The target is a putative periplasmic protein from Helicobacter.

Target sequence: MKKKTLGVLFFAALFAKEESFITIEEYGKELYKNPRGIGCIHCHGSDGRGGVIASYKHKNIPKILKAPDITVLDFETFKKRTLMDKGVMPKYHLTDTELQAIFAFLHSNLNP

Starting minibinder sequence: STKDIFRYIANNPQGVPNLTAMRAIATGNLRRLEAEEARGELDSDDDREMLAILRELLPKLAALEAKASQ

All structures and binding changes here are computed predictions, not laboratory measurements.

## Design 1: positions 5 and 8

The binder takes two replacements, I to R at position 5 and Y to F at position 8. Both original residues sit in helix 1 against target Y56, and Y8 also meets target K57. The predicted affinity is compromised, so the starting sequence remains the current lead. No reliable bound arrangement emerges, leaving no contacts to show which replacement is responsible.

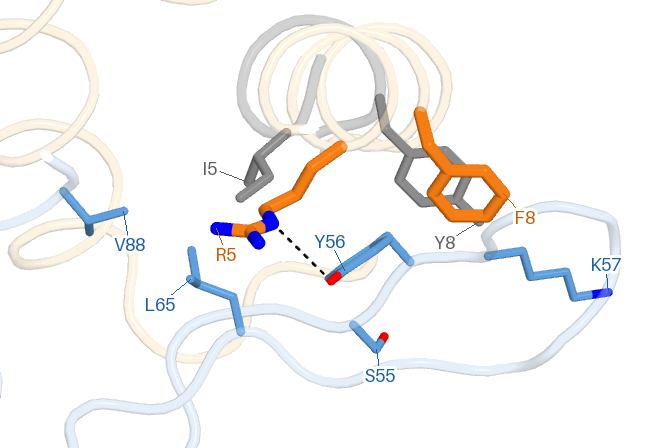
Binder I5 to R and Y8 to F near target Y56 and K57, with old side chains gray, new ones orange and target residues blue. Here and below, any dashes link polar atoms that lie close in one sampled model; some don't hold up in repeat predictions, and the text doesn't count them.

## Design 2: position 8

Y to D at position 8 removes the ring lying against target Y56 and K57. This is predicted to make a tighter binder than the current lead, and it is kept. D8 retains both contacts and hydrogen-bonds to target H58, a plausible source of the gain. Binder D4 also reaches target H58, binder I9 meets target Y56, and binder G15 pairs backbones with target S55.

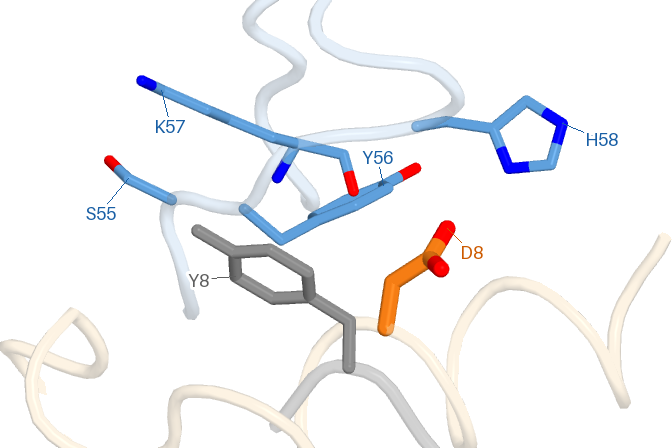
Binder Y8 to D beside target Y56, K57 and H58.

## Design 3: positions 2 and 7

Helix 1 receives T to V at position 2, which touches target G87 and V88, and R to K at position 7, which has no lasting contact. In predicted standing, the pair matches the current lead and is not adopted. V2 keeps the same neighbors and K7 stays free, suggesting that neither replacement offers the target anything new.

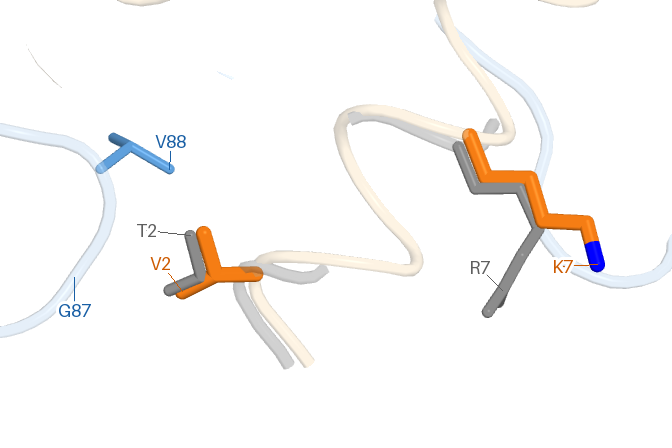
Binder T2 to V and R7 to K, with target G87 and V88.

## Design 4: position 5

I to V at position 5 shortens a side chain resting on target Y56 and V88. The variant's modelled binding parallels that of the current lead, so I5 stays. Valine reaches both partners, which probably explains why one carbon can be spared.

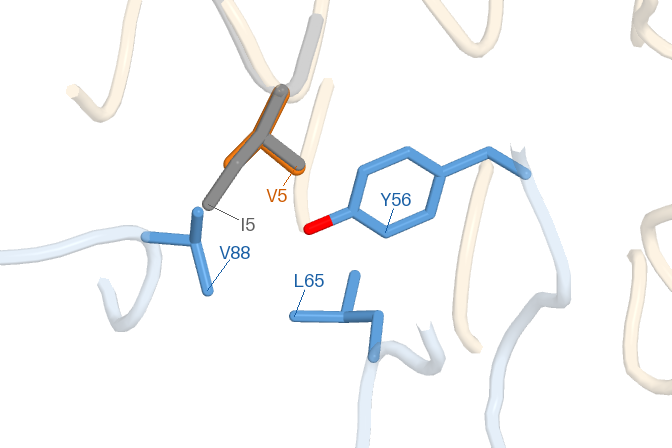
Binder I5 to V near target Y56, L65 and V88.

## Design 5: position 8

D to N at position 8 neutralizes the residue that contacts target Y56, K57 and H58. Predicted affinity is essentially unaltered, and D8 stays. Asparagine packs only against target Y56 but preserves the hydrogen bond to H58, so that bond seems to matter more than the charge.

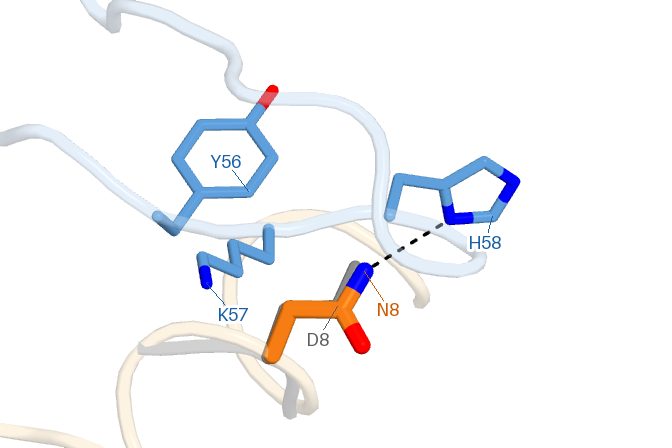
Binder D8 to N beside target Y56, K57 and H58.

## Design 6: positions 8 and 36

D to K at position 8 changes the hydrogen-bond partner of target H58, while E to N at position 36 alters a helix 2 residue with no stable contact. Together they are expected to make a far looser binder, and both are dropped. K8 still lies along target Y56, K57 and H58, but the hydrogen bond disappears, as does binder D4's contact with that histidine. These losses are the likelier cause, though neither replacement is tested alone.

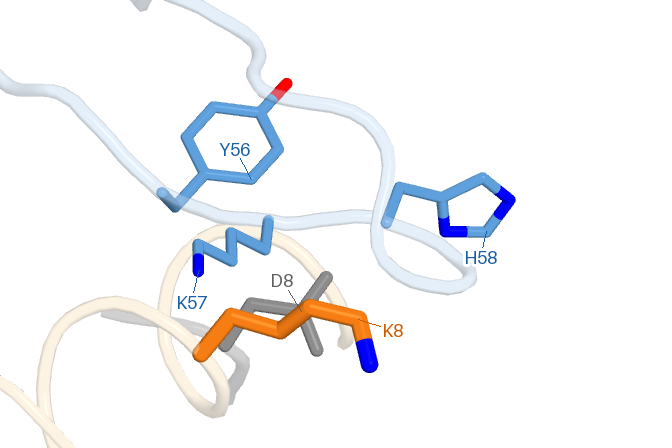
Binder D8 to K beside target Y56, K57 and H58.

## Design 7: positions 1 and 32

This design combines S to P at position 1, at the binder's free tip, with R to N at position 32, where helix 2 forms a salt bridge to target D85. The pair outperforms the current lead in the prediction and takes its place. P1 stays clear of the target, N32 trades the salt bridge for a hydrogen bond to the backbone of target K91, and binder T27 gains target I38. The shorter side chain may let helix 2 settle better, but the proline could also contribute.

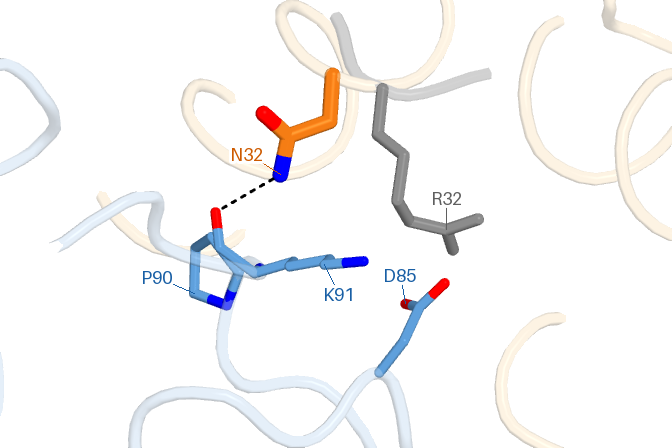
Binder R32 to N near target D85, P90 and K91.

## Design 8: position 28

G to K at position 28 adds a long, charged side chain where helix 2 only grazes target I38 and P90. The variant's computed binding falls far below the current lead's, and it is discarded. K28 meets target P90, forms a salt bridge with D85 and bonds to the G87 backbone. However, binder T2 and I5 both lose target V88, suggesting that the lysine gains its partners by shifting the binder.

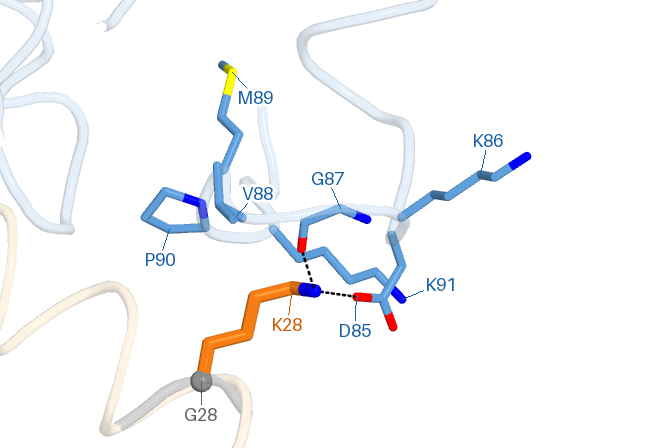
Binder G28 to K near target D85, G87 and P90, with the old binder laid onto the new pose.

## Design 9: positions 24 and 29

Helix 2 takes A to K at position 24, which touches target H42, and N to D at position 29, which bonds to the backbone of target V88. Predicted affinity is reduced, and neither is kept. K24 adds target I38 and binder D47 pairs with target K86, but D29 exchanges its hydrogen bond for contact with target P90. Aspartate cannot donate a hydrogen bond as asparagine does, which may account for part of the decline.

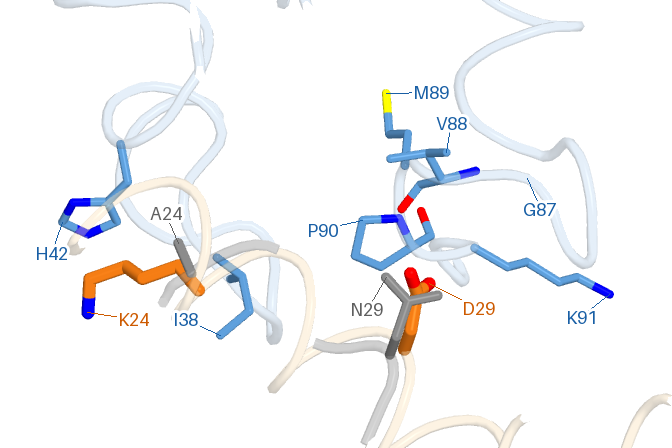
Binder A24 to K and N29 to D near target I38, H42, V88 and P90.

## Design 10: position 29

N to I at position 29 puts a hydrocarbon in place of the amide bonded to target V88. The expected result is a much looser binder, so N29 stays. Isoleucine touches that valine without a hydrogen bond, while binder I5 loses it and binder T27 loses target I38. Both replacements tried here point to a preference for a hydrogen-bond donor.

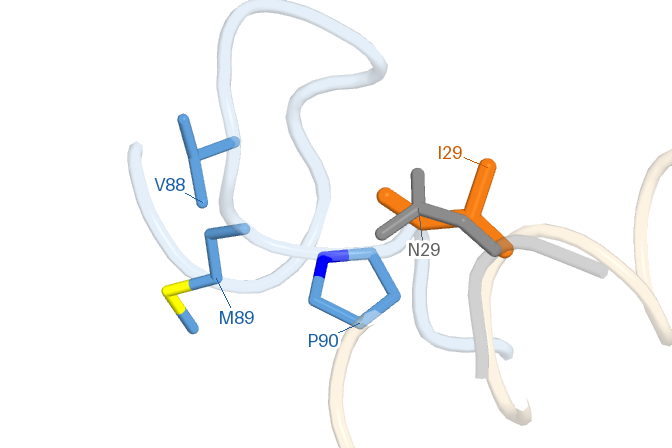
Binder N29 to I beside target V88, M89 and P90.

## Design 11: position 21

A to N at position 21 enlarges a helix 2 residue tucked against target C43 and I53. In predicted standing it underperforms the current lead and is set aside. N21 bonds to the backbone of target H42, but binder N18 loses its backbone pairing with target I53. The larger, polar group probably disturbs the neighboring loop.

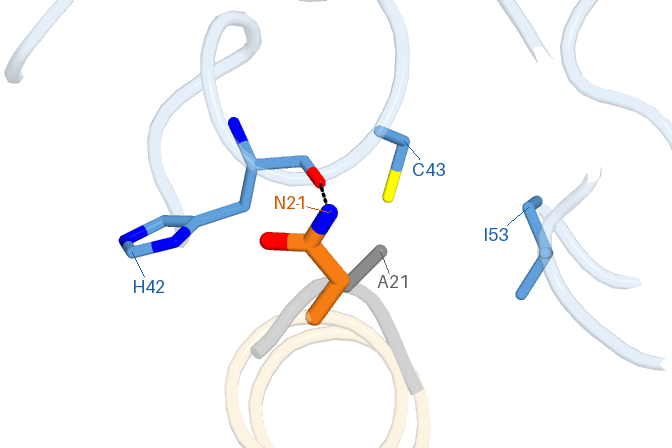
Binder A21 to N among target H42, C43 and I53.

## Design 12: positions 17 and 28

P to I at position 17 changes a loop residue lying on target I53 and A54, and G to Y at position 28 changes the glycine that skims target I38 and P90. This variant's predicted binding surpasses the current lead's, and both replacements carry forward. I17 rests on target V52 and pairs backbones with I53, plausibly through the NH group that proline lacks. Y28 covers target I38 and P90 and bonds to the K91 backbone. Either gain could outweigh helix 1's lost contacts with target G87 and V88.

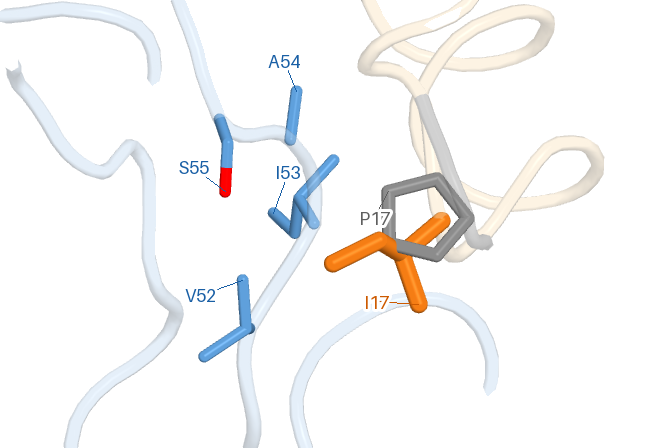
Binder P17 to I along target V52, I53 and A54.

## Design 13: position 22

M to L at position 22 alters a helix 2 contact with target I53 and L65. Computed affinity is about the same, and M22 stays. Leucine keeps only target I53, so reaching L65 appears dispensable.

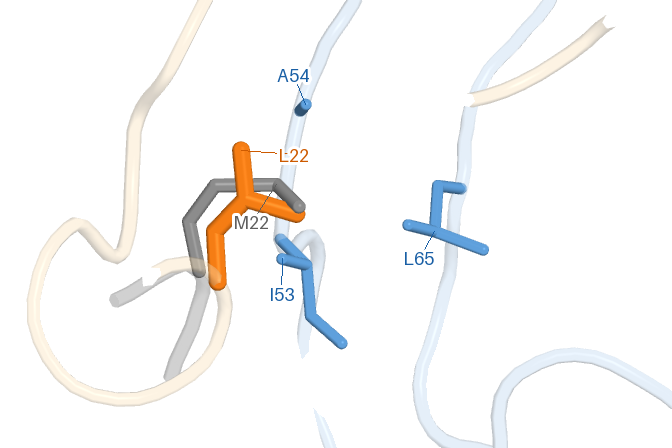
Binder M22 to L near target I53 and L65.

## Design 14: positions 8 and 28

D to T at position 8 and Y to F at position 28 replace the residues bonded to target H58 and the K91 backbone, respectively. They are predicted to make a far looser binder and are rejected. T8 touches only target Y56, while F28 still covers target I38 and P90 but has no hydroxyl. Losing both hydrogen bonds probably explains the drop, although their shares cannot be separated.

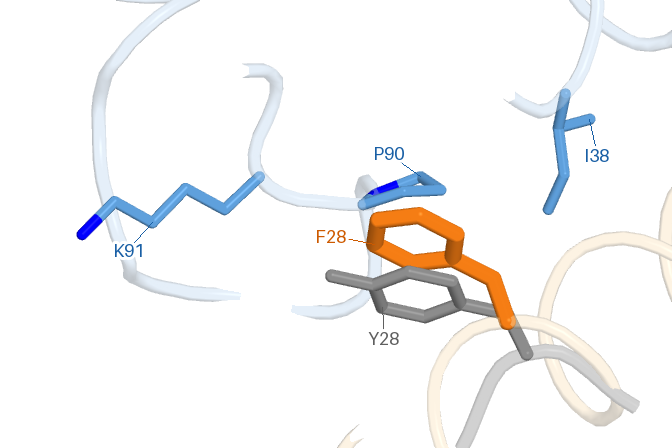
Binder Y28 to F beside target I38, P90 and K91.

## Design 15: positions 4 and 15

The replacements are D to M at position 4, which touches target H58, and G to Y at position 15, a loop residue paired with the backbone of target S55. The pair's modelled standing is far below the current lead, which is retained. Both contacts persist and Y15 adds packing against target S55 and Y56, so the contacts do not explain the result. The loop may need a backbone shape that glycine adopts more easily.

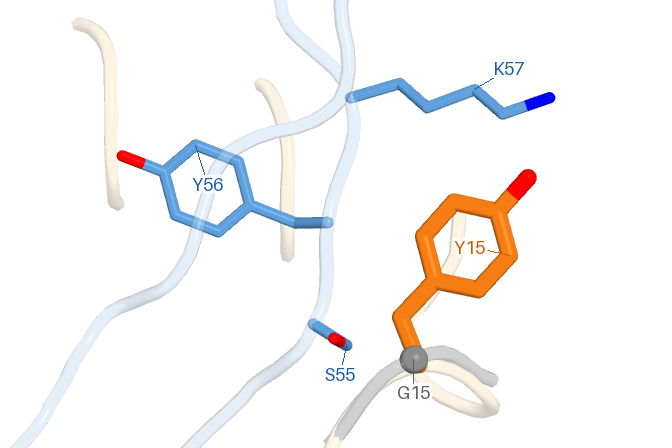
Binder G15 to Y near target S55, Y56 and K57.

## Design 16: position 17

I to L at position 17 moves the branch point of the residue that meets target V52 and I53. The variant's predicted binding parallels the current lead's, and I17 stays. Leucine preserves both the packing and the backbone bond, suggesting that exact side-chain shape is secondary here.

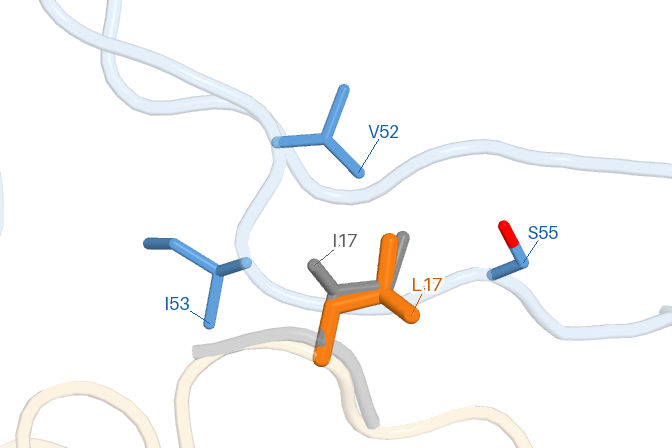
Binder I17 to L beside target V52 and I53.

## Design 17: positions 5 and 28

I to V at position 5, against target Y56, accompanies Y to R at position 28, against target I38, P90 and K91. Predicted affinity is compromised, and the pair is dropped. Helix 1 regains target G87 and V88, and R28 keeps its packing but loses the bond to target K91. Since V5 alone is neutral in design 4, on an earlier lead, arginine is the likelier cause.

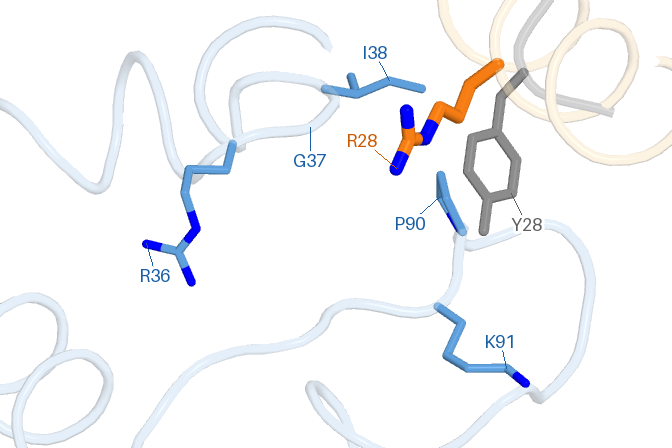
Binder Y28 to R near target I38, P90 and K91.

## Design 18: position 5

I to A at position 5 trims the side chain on target Y56 to a methyl group. This is expected to make a looser binder, so I5 remains. Alanine still touches that tyrosine, but the loop rearranges: binder V16 takes over from G15 in bonding to target S55, and binder I17 loses target V52 and I53. Bulk at position 5 may help hold the loop in register.

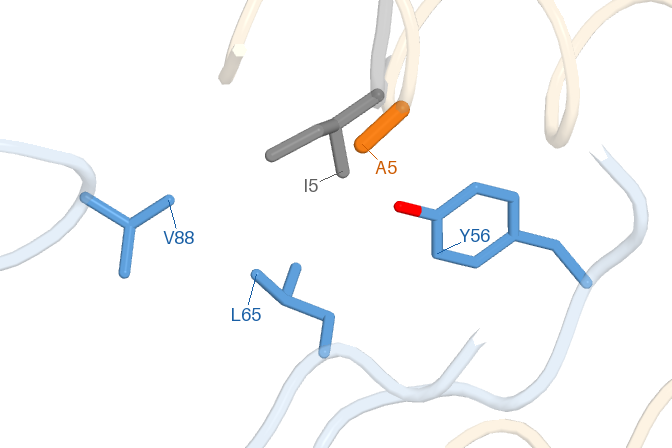
Binder I5 to A near target Y56, L65 and V88.

## Design 19: positions 21 and 28

A to Q at position 21 enlarges the residue against target C43 and I53, while Y to V at position 28 shrinks the one spanning target I38, P90 and K91. In predicted standing, the pair greatly underperforms the current lead and is not kept. Q21 bonds to the backbone of target C43, but V28 makes no bond to target K91, and binder I17 and T20 lose target V52 and H42, respectively. Crowding at one site and lost reach at the other may both contribute.

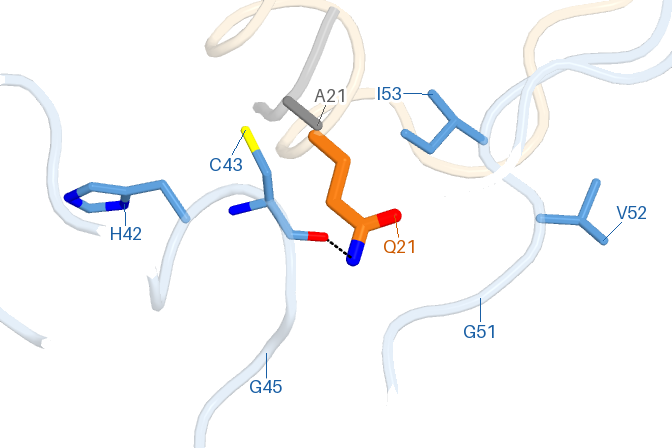
Binder A21 to Q among target H42, C43 and I53.

## The resulting binder

Design 12 is the best overall, with a confidently modelled interface and predicted binding far better than the start. It carries S to P at position 1, Y to D at 8, P to I at 17, G to Y at 28 and R to N at 32.

Final sequence: PTKDIFRDIANNPQGVINLTAMRAIATYNLRNLEAEEARGELDSDDDREMLAILRELLPKLAALEAKASQ

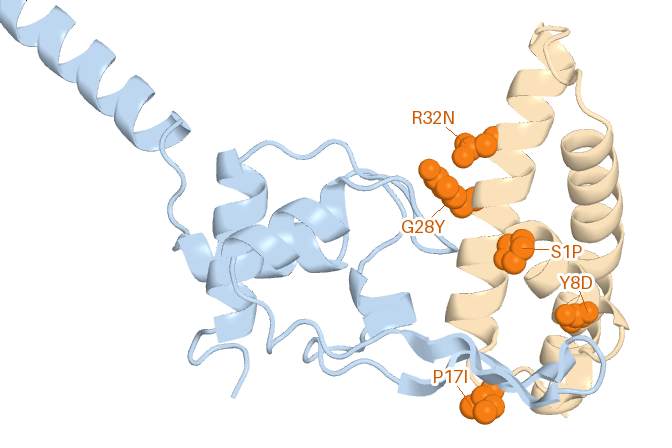
The final complex, with the target pale blue, the binder pale orange and side chains that differ from the start as orange spheres.

The predictions favor a binder whose loop pairs its backbone with target I53 and S55, through positions 15, 17 and 18, with a helix packed on either side. In that loop, they favor keeping glycine at 15 and placing isoleucine or leucine at 17. Helix 1 does best with isoleucine or valine at 5, against target Y56, and aspartate or asparagine at 8, bonded to target H58. Helix 2 does best with a small alanine at 21, methionine or leucine at 22, asparagine at 29, and a tyrosine at 28 that covers target I38 and P90 while bonding to the K91 backbone.

The predictions disfavor alanine at binder position 5, larger polar residues at 21, positive charge at 28, and replacements that give up the hydrogen bonds at 8 and 28. Added contacts alone are a poor guide, since several designs gain a salt bridge or hydrogen bond, lose contacts elsewhere, and are predicted to bind more weakly.